The target was a bacterial peptidoglycan-binding domain-containing protein: AQAPHPKAEPVSLNGAAKPASRDLIAKIQQGLINIAYADVKVDGVAGQQTRNAIRAFEKHYRLPETGEPSEAVLKKLKSIGAL

The starting nanobody, numbered sequentially along its chain: QVQLVESGGGLVQAGGSLRLSCAASGFTISNMYGHWYRQAPGKEREWVAAIRARDGKTHYADSVKGRFTISRDNAKNTVYLQMNSLKPEDTAVYYCNVIEMVDNVLLGSYWGQGTQVTVSA

A model of the two together, with the target as the first chain:
Amino acid sequence: AQAPHPKAEPVSLNGAAKPASRDLIAKIQQGLINIAYADVKVDGVAGQQTRNAIRAFEKHYRLPETGEPSEAVLKKLKSIGAL
Amino acid sequence: QVQLVESGGGLVQAGGSLRLSCAASGFTISNMYGHWYRQAPGKEREWVAAIRARDGKTHYADSVKGRFTISRDNAKNTVYLQMNSLKPEDTAVYYCNVIEMVDNVLLGSYWGQGTQVTVSA
């Protein structure tokens, strides 16, 4: 007998967080420092202080409040002139 | 009650100057971060300038560097934006925003109602 093969899985990666590169995190850190949303090192590591600052920024611009460094956050920082 | 009130907007010809004020009441700005934003019709609200009220450290969007100066007077509990060499592209509603942060955690975010700046050719 042929076993069922449900190949279709719900995909919930629509803008879902994935590990961010150090370069992406560092750019986000610099942008947040530039607009005075963060007092953090630009070290490419998303520690709690960086995540707090991202969350504050996301809230202001009505992005999903993930606290995660993302391309969406970077794009918003660039579009407002922080980078 | 907690309140931010912007003033100083108006109509000015290109090349002119305006000074915006943002007076806070109901809280003290001296350990907070002041911001100016602007929004033209049909556009996304954009960041203009920021100041850390404790020590006066400032940051500016590239579009206004050299023309605008953000400042504050902690004794008057007020944030300012001096706008020089104004261009029609600077036409927008300008909003004051003051945020309170501890260890980069946003504890409060306060917005004024906005003041219109119109720059005619």

Every structure and every effect on binding described here was computed, not measured.

The first mutant combined Tyr33His in CDR1 with Ile99Ala and Met101Leu in CDR3. Tyr33 had rested on the target's Ala36, Ile99 on its Tyr37, and Met101 on its Tyr37 and Ala56. Predicted binding improved, making this the incumbent. The smaller His33 and Leu101 still reached Ala36 and Tyr37 respectively, while Ala99 only grazed Tyr37. These contacts did not explain the gain.

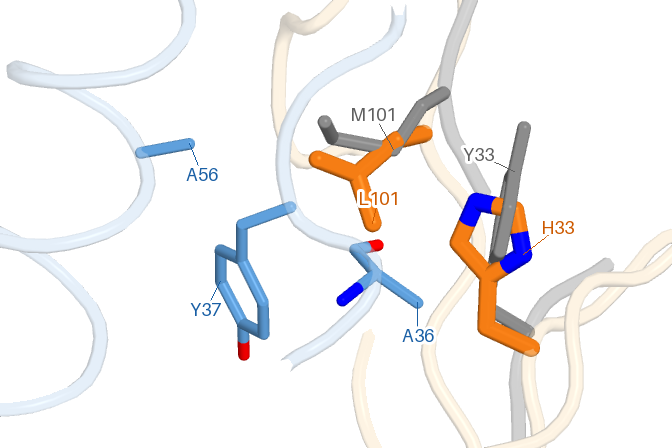
Met101Leu and Tyr33His by the target's Ala36, Tyr37 and Ala56, with old side chains gray, new ones orange and target residues blue. The close-ups each come from a single predicted structure, whose polar contacts are dashed; some don't hold up in repeat predictions, and the text doesn't count them.

Next came His33Arg, Leu101Ala and Asp103His. His33 had touched the target's Ala36 and Leu101 its Tyr37, while Asp103's backbone hydrogen-bonded to its Asn52. The edits left the modelled hold looser than the incumbent's. No reliable pose emerged, though shortening Leu101 may have cost hydrophobic contact.

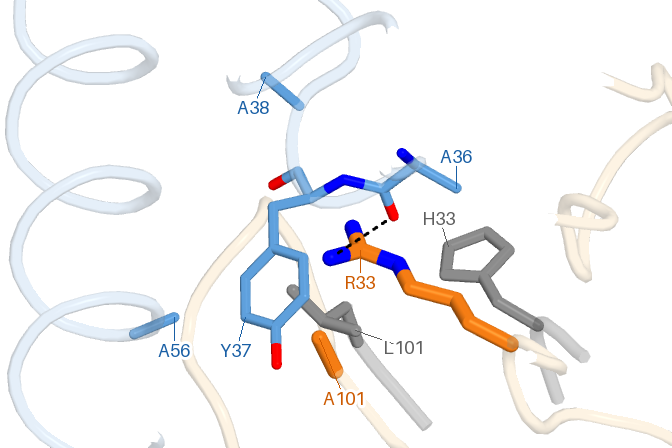
His33Arg and Leu101Ala near the target's Ala36, Tyr37, Ala38 and Ala56.

His59Ser and Leu106Thr replaced a CDR2 ring lying against the target's Asn34 and a CDR3 leucine against its Ala56 and Lys59. Basically, they pushed predicted binding sharply downward. The model could not place this mutant confidently; perhaps two small polar side chains covered too little surface.

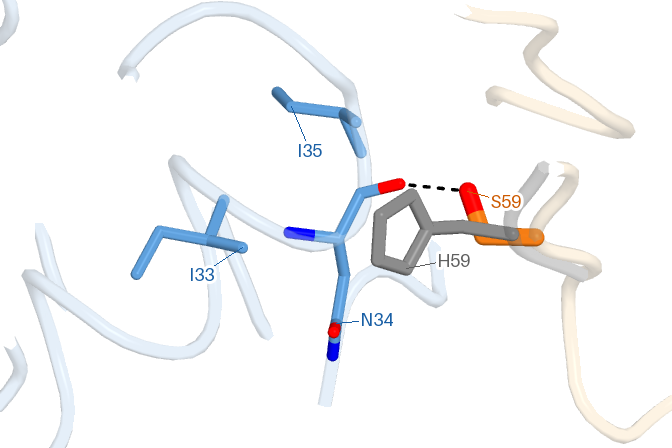
His59Ser near the target's Ile33, Asn34 and Ile35.

Ala50Trp, Asn97Gln and Leu101Ile followed. Ala50 had sat against the target's Ile35, Asn97 had brushed its His60, and Leu101 had met its Tyr37. With these installed, the nanobody was predicted to be a much inferior binder. Its pose was uncertain, and crowding by tryptophan was only one possible cause.

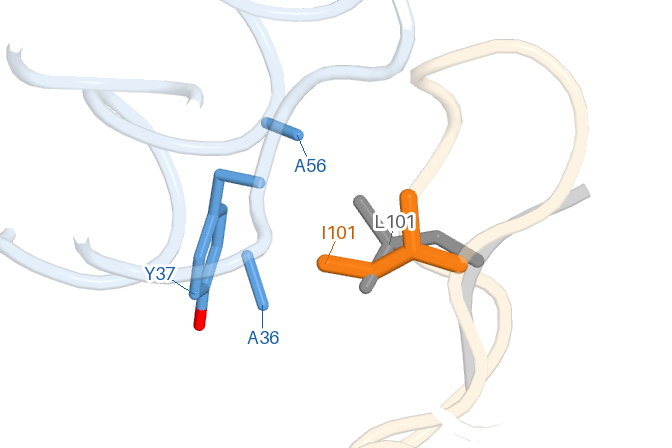
Leu101Ile, laid onto the earlier design's pose, near the target's Ala36, Tyr37 and Ala56.

His35Leu and His59Tyr exchanged two histidines. His35 had hydrogen-bonded to the backbone of the target's Ile35 and touched its Tyr37; His59 had touched its Asn34. This mutant came out ahead in the predictions and became the incumbent. Leu35 now leaned on the target's Ile35, and Tyr59 spanned its Ile33 and Asn34. Better nonpolar contact with this helix plausibly outweighed the lost hydrogen bond.

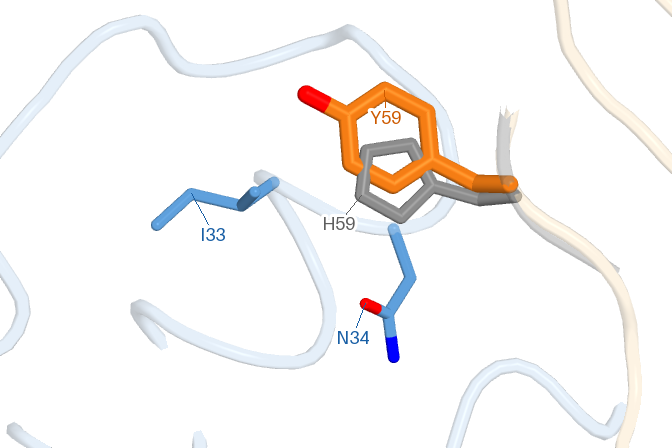
His59Tyr beside the target's Ile33 and Asn34.

In CDR3 came Asp103Asn and Asn104Tyr. Asp103's backbone had bonded to the target's Asn52, while Asn104 had touched its Ala38, Asn52 and Ala53 and hydrogen-bonded to its Asp39 and Gln49. Modelled binding improved, and both edits were kept. Asn103's backbone bonded to Gln49, and Tyr104 lay against Asp39 and Gln49, pairing backbones with Asp39. Removing a negative charge near Asp39 may have helped, but contacts shifted across the interface.

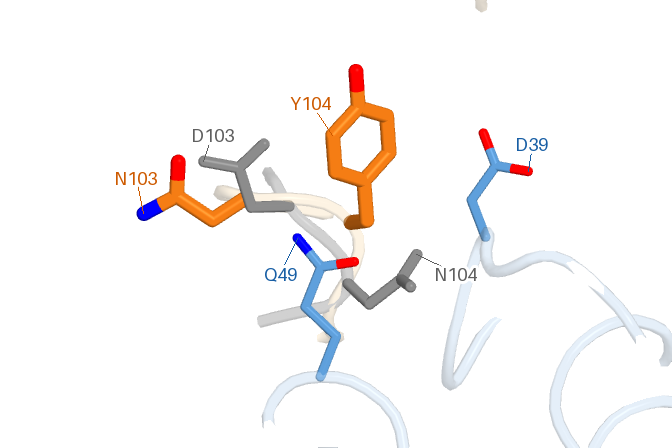
Asn104Tyr and Asp103Asn by the target's Asp39 and Gln49, with the old binder laid onto the new pose.

Ala50Ser altered a CDR2 residue that by now only skimmed the target's Asn34. It left the predicted grip far tighter, giving a new incumbent. Ser50 hydrogen-bonded to the backbone of Asn34. Since the edit stood alone, the gain was its own, most likely because the added hydroxyl satisfied a backbone group with little extra bulk.

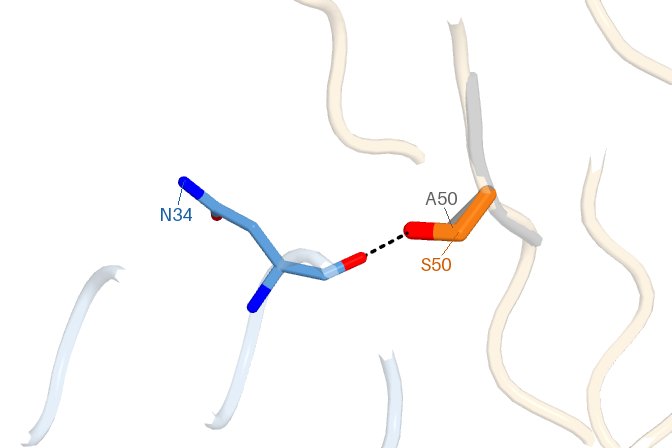
Ala50Ser beside the target's Asn34.

Arg54Asn and Asn103Leu changed a CDR2 arginine salt-bridged to the target's Asp39 and an asparagine now marginally touching its Gln49. Together they drove computed binding steeply downward. Asn54 hardly reached Asp39, Leu103 grazed the target's Asn52, and the binder's Tyr104 lost its backbone pairing. Losing the positive charge facing Asp39 was a likely contributor.

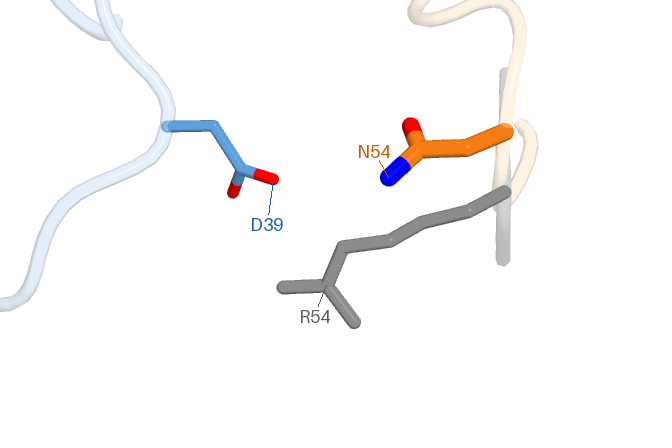
Arg54Asn near the target's Asp39.

Leu35Gly and Leu101Phe replaced two leucines, the first touching the target's Ile35 and Ala36, the second its Ala36, Ala38 and Asp39. With these in place, the model expected a far poorer binder and found no dependable pose. Glycine may have left a cavity, or phenylalanine may have fitted badly.

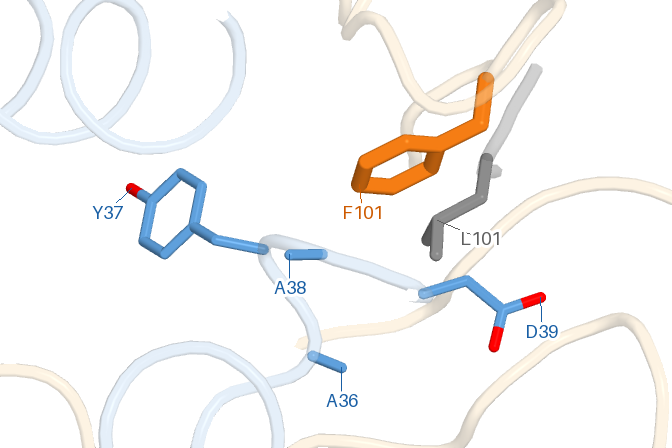
Leu101Phe near the target's Ala36, Tyr37, Ala38 and Asp39.

Leu101Ser and Tyr104Phe changed the same Leu101, on the target's Ala36 loop, and the tyrosine lying against its Asp39 and Gln49. The mutant was predicted to fall far behind the incumbent. Ser101 made no lasting contact, Phe104 only brushed the target's Tyr37 and Ala53, and the backbone bonds from binder positions 104 and 106 disappeared. Leucine may have been bracing CDR3.

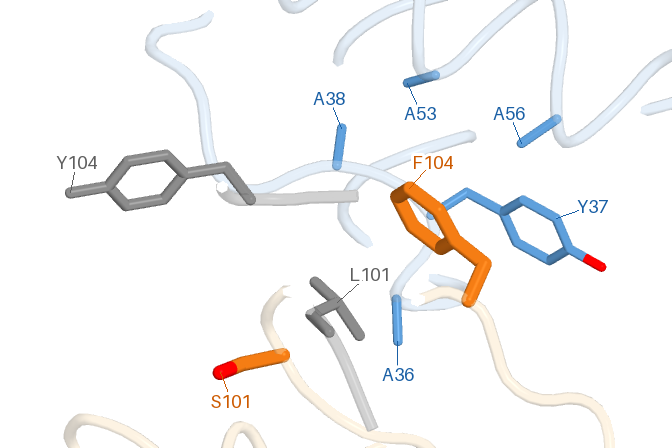
Tyr104Phe and Leu101Ser near the target's Ala36, Tyr37, Ala38, Ala53 and Ala56, with the old binder laid onto the new pose.

Tyr59His and Asn103Thr replaced the ring on the target's Ile33 and the asparagine skimming its Gln49. Predicted binding worsened greatly. His59 met the target's Asn34 instead, Thr103 grazed its Asn52, and the binder's Leu101 and Tyr104 lost contacts with its Asp39. Either edit could have unsettled the fit.

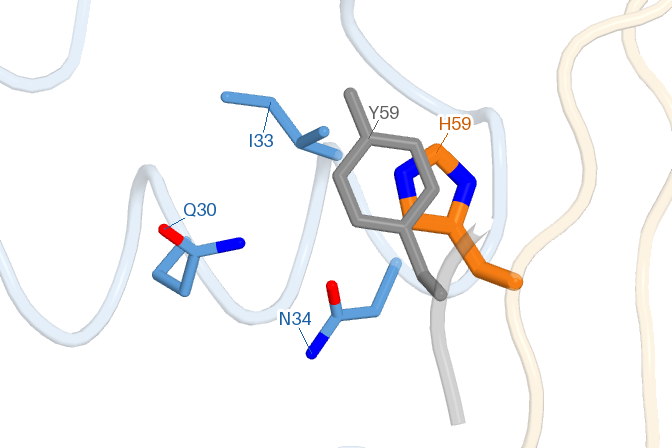
Tyr59His near the target's Gln30, Ile33 and Asn34.

Arg54Tyr and Asn103Ser revisited the salt bridge to the target's Asp39 and the light contact with its Gln49. They left the modelled hold much looser. Tyr54 found no steady partner, Ser103 still skimmed Gln49, and the binder's Val105 slipped off the target's Gln49 and Ala53. This again suggested a need for arginine, although position 103 had changed both times.

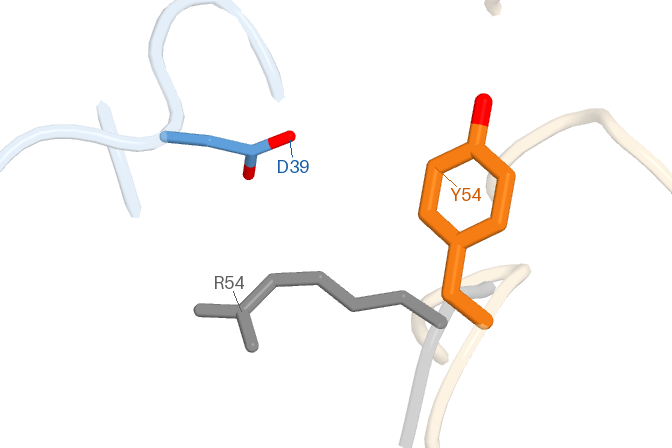
Arg54Tyr near the target's Asp39.

Leu101Tyr was tried alone, on the leucine touching the target's Ala36, Ala38 and Asp39. It sent predicted binding far downward, with no trustworthy pose. Given that the mutants with alanine, serine, isoleucine or phenylalanine here had also lost, the site seemed to suit leucine's particular size and shape.

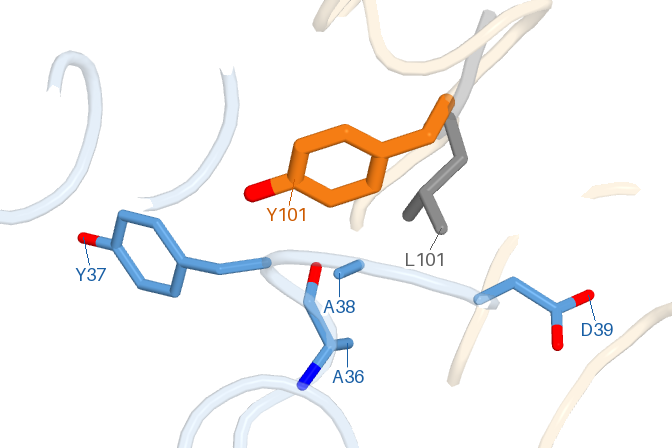
Leu101Tyr, laid onto the earlier design's pose, near the target's Ala36, Tyr37, Ala38 and Asp39.

Ser50His and Tyr59Val replaced the hydroxyl bonded to the target's Asn34 backbone and the ring on its Ile33. With both installed, the nanobody was predicted to be a roughly equivalent binder, and the incumbent stayed. His50 bonded to the backbones of Ile33 and Asn34, and Val59 touched Asn34. These gains perhaps offset the loss of the binder's Trp47 hydrogen bond and Arg54 salt bridge.

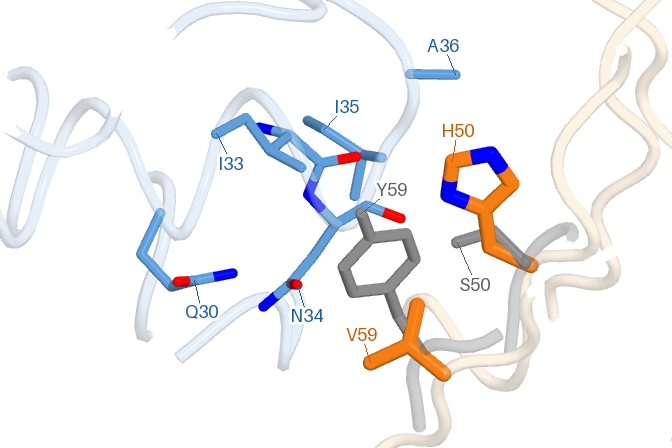
Ser50His and Tyr59Val near the target's Gln30, Ile33, Asn34, Ile35 and Ala36.

Tyr104Ser and Leu107Glu changed the ring against the target's Asp39 and Gln49 and a leucine with no steady target contact. This mutant finished ahead in the predictions and became the incumbent. Ser104 kept the backbone pairing with Asp39 and added a hydrogen bond to that backbone, while Glu107 remained unengaged. The ring was evidently dispensable, and the extra bond may have helped, though neither edit was tested alone.

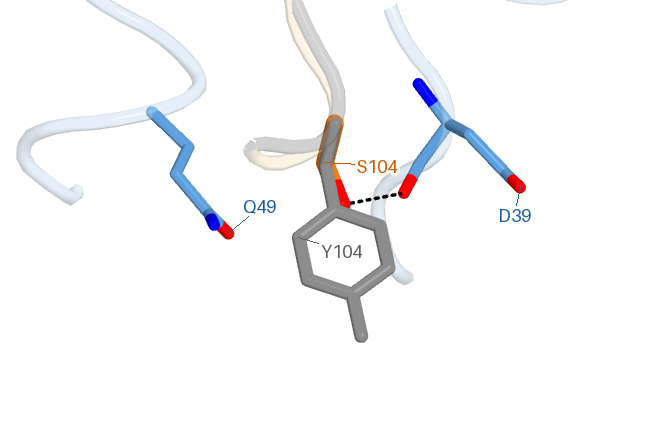
Tyr104Ser beside the target's Asp39 and Gln49.

Ser50Asp and Val105Ile altered the serine bonded to the target's Asn34 and the valine nestled against its Gln49, Asn52 and Ala53. Computed binding worsened sharply. Asp50 only grazed the target, and Ile105 lost steady contact. Aspartate, normally unable to donate a hydrogen bond, probably suited the backbone carbonyls poorly, and isoleucine may have been too large.

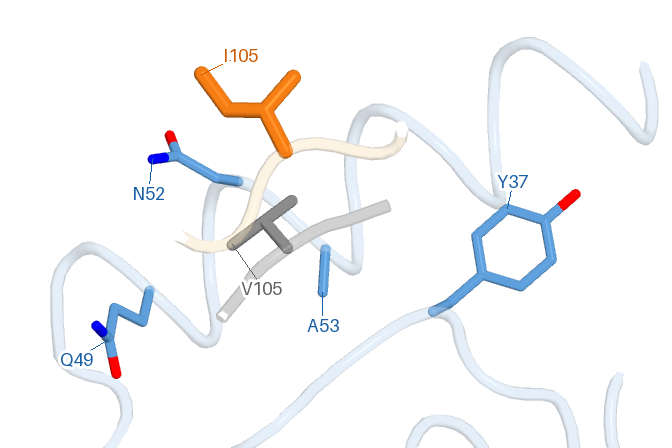
Val105Ile near the target's Tyr37, Gln49, Asn52 and Ala53.

His33Asp, Tyr59Glu and Leu106Trp changed residues resting on the target's Ala36, Ile33 and Tyr37 respectively. They left the predicted hold looser than the incumbent's. Asp33 still touched Ala36, and Trp106 kept the backbone pairing with Tyr37 while reaching Ala36, but Glu59 lost Ile33. Placing acids at these nonpolar contacts may have been costly.

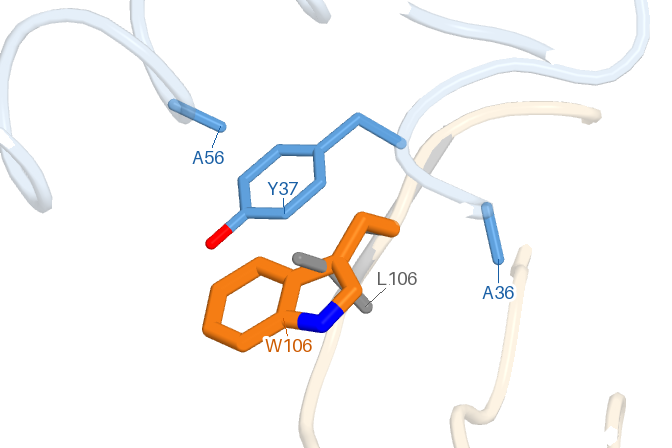
Leu106Trp near the target's Ala36, Tyr37 and Ala56.

The best design overall was therefore the mutant that introduced Tyr104Ser and Leu107Glu, also carrying Tyr33His, His35Leu, Ala50Ser, His59Tyr, Ile99Ala, Met101Leu and Asp103Asn. Its modelled interface was confident, and it was predicted to bind far better than the start: QVQLVESGGGLVQAGGSLRLSCAASGFTISNMHGLWYRQAPGKEREWVASIRARDGKTYYADSVKGRFTISRDNAKNTVYLQMNSLKPEDTAVYYCNVAELVNSVLEGSYWGQGTQVTVSA

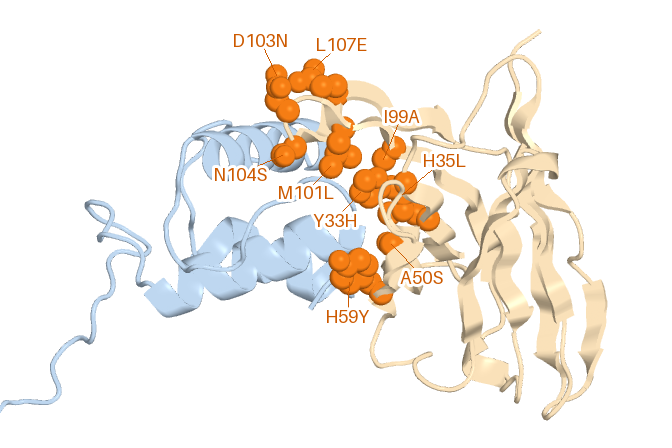
The whole final complex, with the target pale blue, the binder pale orange and the side chains that differ from the start as orange spheres.

So what did this target want? The predictions favored a binder that followed its Ile33 to Asp39 stretch and hydrogen-bonded to the backbone. On the binder, that meant a compact donor such as serine at 50, and backbone pairing from Ser104 and Leu106. They also favored leucines at 35 and 101, histidine at 33, tyrosine at 59, and Arg52 and Arg54 facing the target's Asp39, with Asn103 and Val105 against its Gln49 helix. In the unedited framework, Trp47 met the target's Asn34 and Ile35, and Glu44 formed a salt bridge with its Lys76.

The clearest thing to avoid was tyrosine at binder position 101. On the weaker evidence of combined edits, the predictions also disfavored other replacements of Leu101, giving up Arg54 or Asn103, enlarging Val105, and acids at 33, 50 or 59.